# Interface mutations in a nanobody against acylphosphatase

The starting design is a 113-residue nanobody that sets its three CDRs and part of its framework against a helix of acylphosphatase and the neighbouring strands and loops. All structures and binding effects here are model predictions, and experiments might show otherwise.

Target sequence: MSEEKRVKLVIFGIVQGVFYRTSAIKEAKMLTIVGWIKNRSDSSVECIAEGTRSNLEKFISWCKNGPPHAKVERIDVEWLEPTNEFTNFEIKYY

Starting design: DVQLQASGGGSVQAGGSLRLSCVASQNLGVDWGLGWYRQVPGSQRERVALIGEYGTLYAGSVEGRFTISRDNAKNSIYLQMNNLKPEDSAVYYCRASSSRSYWGQGTQVTVSS

Numbering is sequential along each chain and follows no antibody scheme. At the helix, binder Asp31, Glu53 and Tyr54 lie against target Met30, while binder Ser97 and Ser98 hydrogen-bond to target Lys29. In CDR2, Leu50 rests on target Thr32, and Leu57 on target Glu4 and Gly51. Framework Arg47 forms a salt bridge with target Glu4 and, with binder Tyr37 and Arg95, meets the target's Phe86–Asn88 loop. Each round mutates the best design so far, called the parent.

## 1. Positions 53, 55 and 98

The first round puts phenylalanine in place of Glu53, aspartate in place of Gly55 and arginine in place of Ser98. In the parent, Glu53 and Ser98 make backbone hydrogen bonds to target Met30 and Lys29 respectively, and Gly55 grazes target Met30, Thr32 and Asn55. The combination is likely a major setback. No reliable binding arrangement emerges, and the mutations' effects cannot be separated.

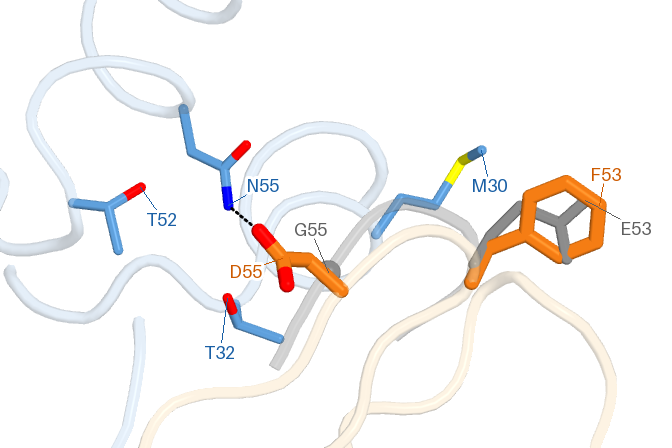
Aspartate in place of Gly55 and phenylalanine in place of Glu53 near target Met30 and Thr32, with old side chains gray, new ones orange and target residues blue. Dashes in these pictures mark polar contacts in a single prediction; some don't hold up in repeat predictions, and the text doesn't count them.

## 2. Position 97

Valine goes in place of Ser97, a CDR3 residue hydrogen-bonded to target Lys29. When this is modeled, the complex is strongly destabilized. Its geometry becomes uncertain, plausibly because valine lacks the hydroxyl that engages the lysine in this orientation.

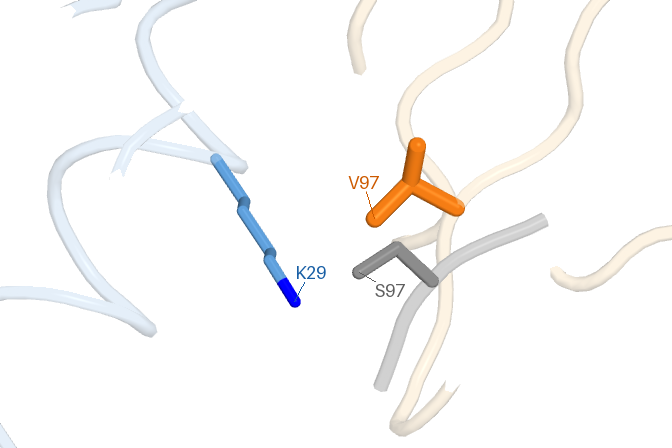
Valine in place of Ser97, with target Lys29.

## 3. Position 57

Glutamate in place of Leu57 changes the side chain lying on target Glu4 and Gly51. The variant shows much weaker predicted binding. It finds no dependable placement, perhaps because a carboxylate gives up nonpolar contact and faces another acid.

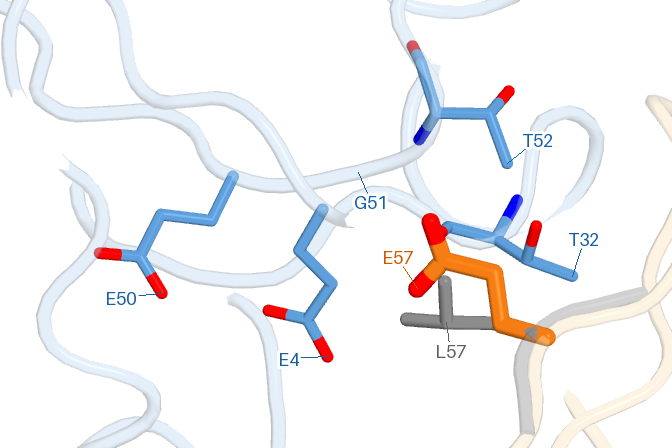
Glutamate in place of Leu57, overlaid on the parent's pose near target Glu4 and Gly51.

## 4. Position 55

Gly55 of the binder only skims target Met30, Thr32 and Asn55. Given leucine in place of Gly55, the binder is expected to bind far worse. No convincing complex forms; the site may lack room for a side chain, or the loop may need glycine's backbone freedom.

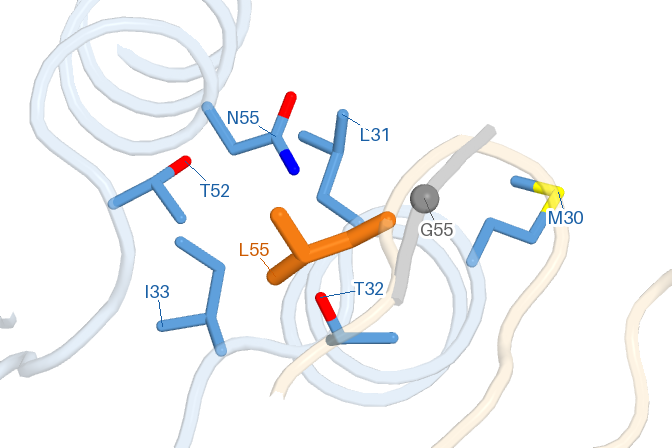
Leucine in place of Gly55, overlaid on the parent's pose near target Met30, Thr32 and Asn55.

## 5. Position 57

Phenylalanine in place of Leu57 offers target Glu4 and Gly51 an aromatic partner instead of an aliphatic one. It is likely a large setback. The binder can no longer be placed reliably, which suggests, alongside round 3, that leucine's shape matters as well as its hydrophobicity.

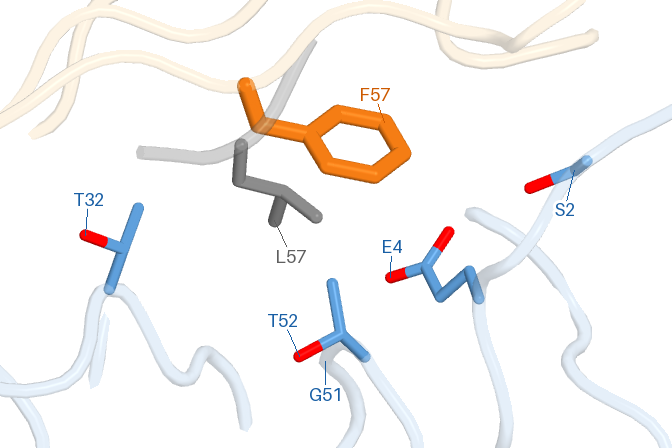
Phenylalanine in place of Leu57, with target Glu4 and Gly51.

## 6. Positions 50, 54 and 58

CDR2 receives alanine in place of Leu50, tryptophan in place of Tyr54 and leucine in place of Tyr58. In the parent, Leu50 touches target Thr32, Tyr54 meets target Met30 and Leu31, and Tyr58 has no lasting partner. The modeled complex is destabilized, so the starting design remains the parent.

The variant sits differently: Trp54 lies against target Lys29, Thr32 and Val34 and hydrogen-bonds to target Thr32 and Asn88. Binder Ala50 scarcely reaches target Thr87, and Leu58 stays unengaged. Lost packing at position 50 may contribute to the decline.

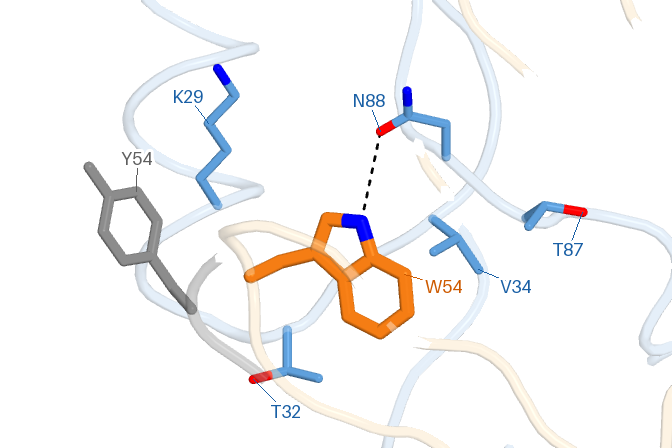
Tryptophan in place of Tyr54 near target Lys29, Thr32 and Asn88, with the parent overlaid on the new pose.

## 7. Position 98

Threonine in place of Ser98 adds a methyl group to a residue whose backbone hydrogen-bonds to target Lys29. The variant shows improved predicted binding and becomes the parent. Thr98 makes the same bond, so the contacts do not explain the gain.

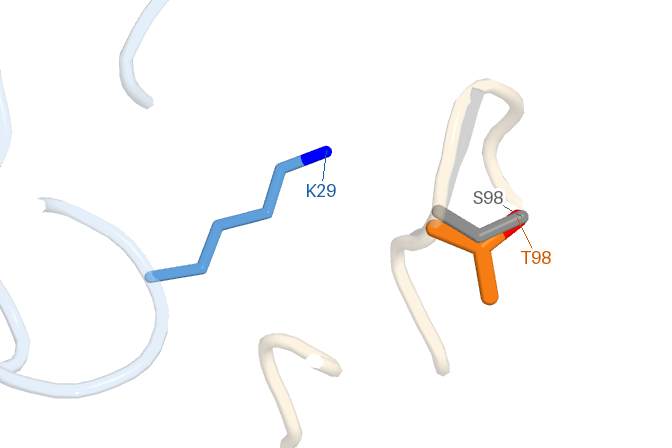
Threonine in place of Ser98, with target Lys29.

## 8. Positions 33, 50 and 52

This round puts asparagine in place of Gly33, phenylalanine in place of Leu50 and alanine in place of Gly52. Binder Leu50 rests on target Thr32, Gly33 in CDR1 brushes target Lys29, and Gly52 brushes target Lys29, Met30 and Thr32. With these mutations the binder is predicted to bind better, and all are carried forward.

The binder shifts. Its Asn33 hydrogen-bonds to the backbone of target Thr87, Phe50 covers target Val34 and Thr87, and Ala52 lightly meets target Thr32. Binder Tyr54 and Gly55 gain backbone hydrogen bonds to target Thr32, and Arg47 reaches target Asn84. Meanwhile, binder Asp31 leaves target Lys26 and Met30, and Tyr37 loses its bond to target Thr87. The new contacts appear to outweigh those lost, although no single mutation can take the credit.

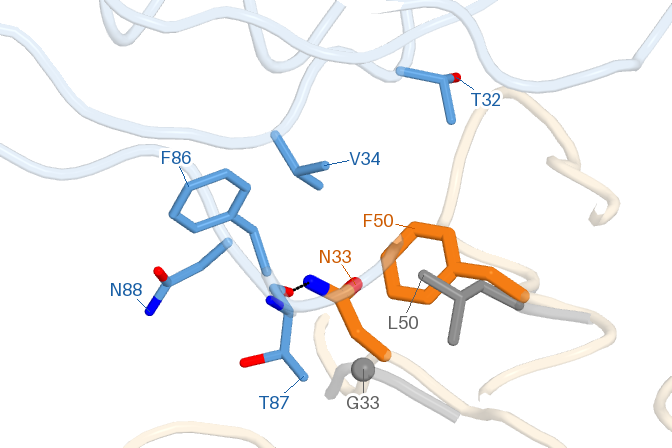
Phenylalanine in place of Leu50 and asparagine in place of Gly33 near target Val34 and Thr87, with the previous binder overlaid on the new pose.

## 9. Positions 33, 50 and 54

Glycine in place of Asn33 and leucine in place of Phe50 revert residues that contact target Thr87. They accompany phenylalanine in place of Tyr54, which lies on target Lys29 and Met30 and bonds to Thr32. The set is likely a severe setback. No credible pose remains, and the reversions, the missing tyrosine hydroxyl or both could be responsible.

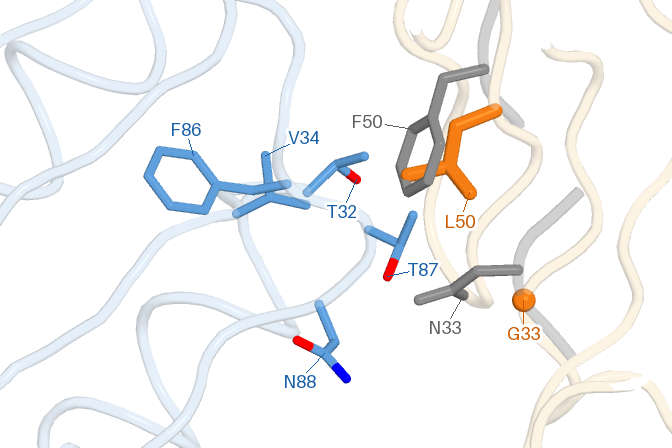
Leucine in place of Phe50 and glycine in place of Asn33, with target Val34 and Thr87.

## 10. Positions 50, 54 and 57

The mutations are proline in place of Phe50, tryptophan in place of Tyr54 and valine in place of Leu57. The outgoing residues cover, respectively, target Val34 and Thr87, Lys29 and Met30, and Glu4 and Gly51. In the model, the complex is greatly destabilized. Its arrangement is unresolved, possibly because much of the CDR2 packing changes at once and proline constrains the backbone.

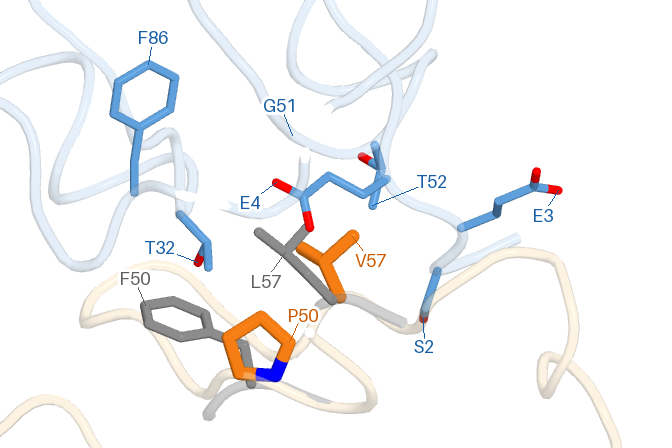
Valine in place of Leu57 and proline in place of Phe50, overlaid on the parent's pose near target Glu4, Gly51 and Phe86.

## 11. Positions 55, 57 and 58

Leucine goes in place of Gly55, isoleucine in place of Leu57 and phenylalanine in place of Tyr58. In the parent, Gly55 bonds to target Thr32, Leu57 touches target Glu4 and Gly51, and Tyr58 now pairs its backbone with those of target Ser2 and Glu4. The variant shows sharply reduced predicted binding and no trustworthy placement. Leu55, unfavorable alone in round 4, is a suspect, though the parent has since changed.

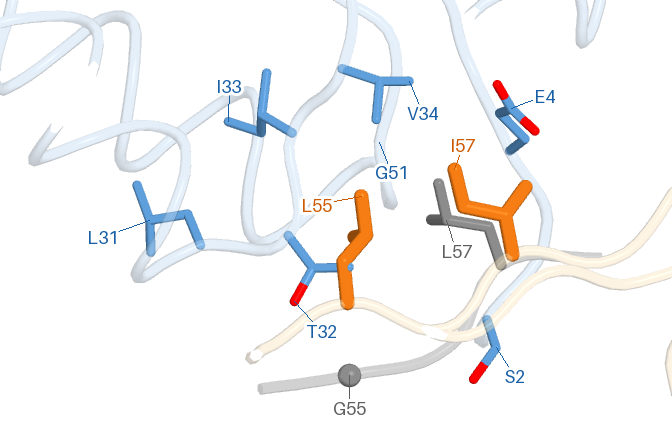
Isoleucine in place of Leu57 and leucine in place of Gly55, overlaid on the parent's pose near target Glu4, Thr32 and Gly51.

## 12. Position 58

Binder Tyr58 leans on target Ser2 besides making its backbone bonds. If given arginine in place of Tyr58, the binder is expected to bind much worse. No well-defined complex results. Since arginine could make the same backbone bonds, the tyrosine side chain probably matters, or a positive charge is unwelcome here.

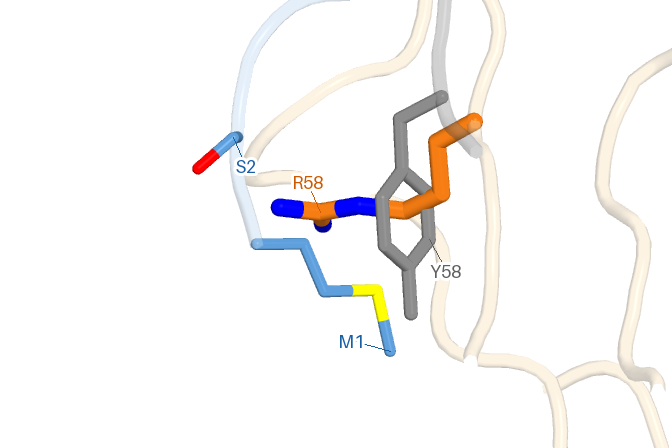
Arginine in place of Tyr58, with target Met1 and Ser2.

## 13. Position 95

Phenylalanine in place of Arg95 removes a CDR3 charge lying against target Thr87. It is likely a setback. Phe95 keeps that contact, and binder Arg47, Phe50 and Thr56 gain interactions with target Asn84, Thr32 and Ser2 respectively, while binder Leu57 loses target Glu4. That loss may matter, but the contacts give no clear explanation.

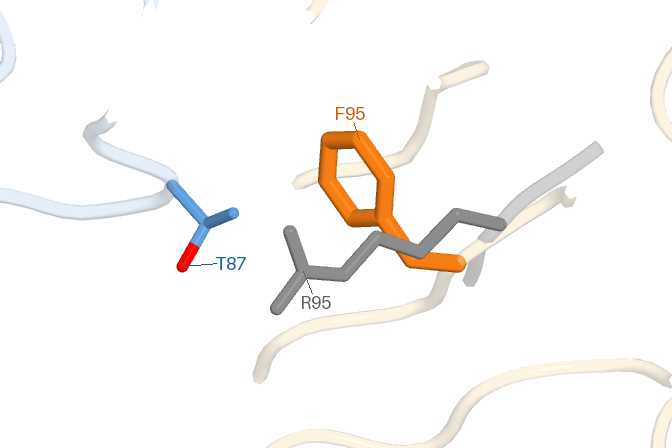
Phenylalanine in place of Arg95, with target Thr87.

## 14. Positions 33, 50 and 98

Glycine in place of Asn33 and leucine in place of Phe50 now accompany glycine in place of Thr98. Binder Asn33 and Phe50 engage target Thr87, whereas Thr98 no longer has a consistent partner. When modeled, the complex is heavily destabilized.

The binder moves, with Leu50 on target Thr87 and Gly33 hardly reaching it. Binder Tyr54 and Gly55 lose their backbone bonds to target Thr32, and Tyr54 leaves target Met30 for packing on Thr32 and a bond to Ile33. Binder Tyr37 gains a bond to target Asn84. Together with round 9, this suggests that Asn33, Phe50 or both support the parent's orientation.

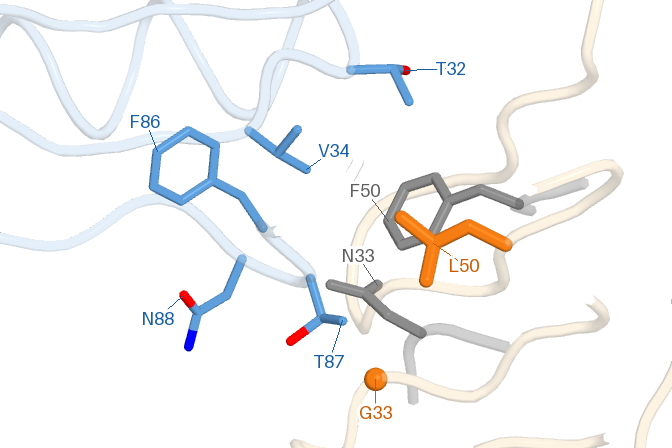
Leucine in place of Phe50 and glycine in place of Asn33, with target Thr32, Val34 and Thr87.

## 15. Position 97

Valine in place of Ser97 returns, in a parent whose serine only grazes target Thr87. The variant shows improved predicted binding and becomes the parent. Val97 settles against target Thr87, although binder Glu63 comes close to the like-charged target Glu3. The contrast with round 2 probably reflects the shifted binder: serine no longer has a bond to target Lys29 to lose, and valine adds nonpolar contact.

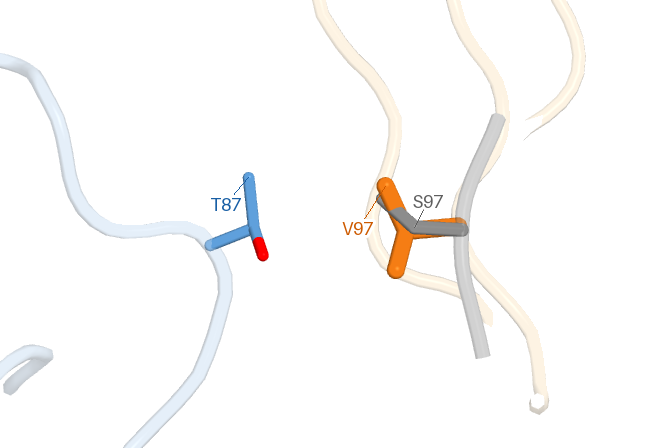
Valine in place of Ser97, with target Thr87.

## 16. Position 54

Binder Tyr54 spans target Lys29 and Met30, and its backbone bonds to target Thr32. With valine in place of Tyr54, the binder is predicted to bind far worse. Its placement becomes unreliable, presumably because a short, branched side chain cannot cover the helix as the ring does.

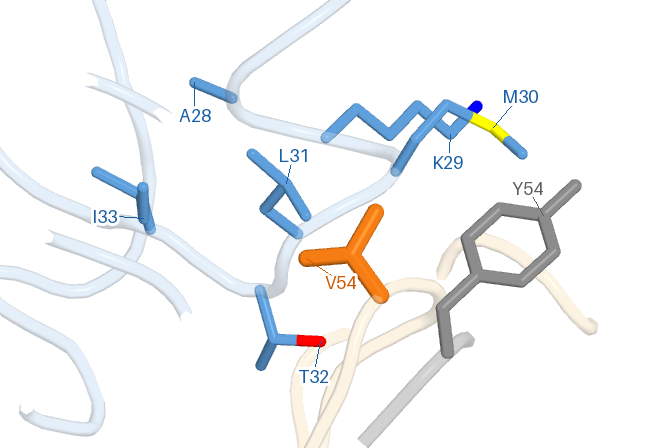
Valine in place of Tyr54, overlaid on the parent's pose near target Lys29, Met30 and Thr32.

## 17. Positions 55, 57 and 58

This round puts lysine in place of Gly55, phenylalanine in place of Leu57 and arginine in place of Tyr58, residues that together engage target Thr32, Gly51, Glu4 and Ser2. The combination is likely a major setback, with no dependable pose. Each position has already responded poorly to a single mutation, so all may contribute.

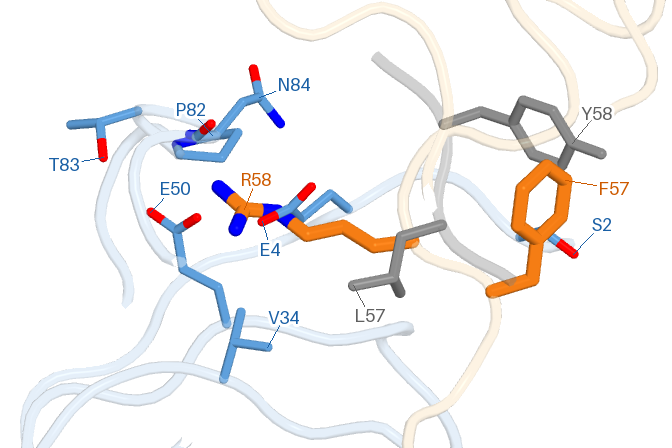
Phenylalanine in place of Leu57 and arginine in place of Tyr58, overlaid on the parent's pose near target Ser2 and Glu4.

## What the predictions favor

The best design comes from round 15 and carries Asn33, Phe50, Ala52, Val97 and Thr98. It is predicted to bind far better than the starting design, with a confidently modeled interface.

Final design: DVQLQASGGGSVQAGGSLRLSCVASQNLGVDWNLGWYRQVPGSQRERVAFIAEYGTLYAGSVEGRFTISRDNAKNSIYLQMNNLKPEDSAVYYCRAVTSRSYWGQGTQVTVSS

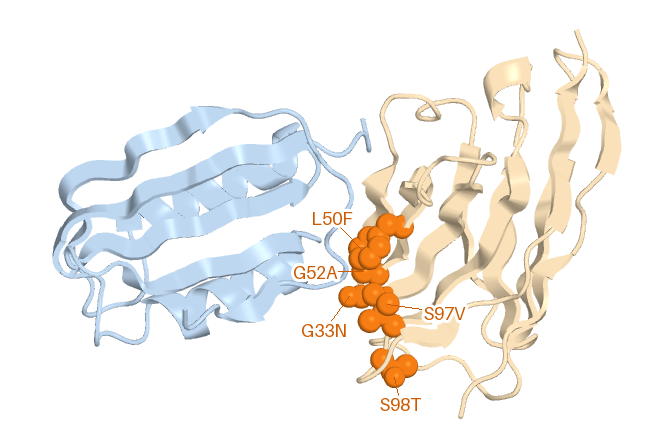
The final complex, with the target pale blue, the binder pale orange and side chains that differ from the start as orange spheres.

The predictions favor a binder that covers target Val34 and Thr87. The best design does so with an aromatic ring at position 50 and a hydrogen-bonding amide at 33, introduced together with Ala52, and a small hydrophobic side chain at 97 that helps only in the shifted orientation. Threonine is favored at 98 for reasons that remain unclear. Binder Arg47 and Glu53 supply salt bridges to target Glu4 and Lys29, though neither is tested alone.

CDR2 carries much of the remaining interface. The models prefer tyrosine at 54 against the target helix, glycine at 55 beside target Thr32, leucine at 57 on target Glu4 and Gly51, and tyrosine at 58 along the target's N-terminus. They disfavor valine at 54, bulk at 55, an acid or aromatic ring at 57, arginine at 58 and phenylalanine at 95.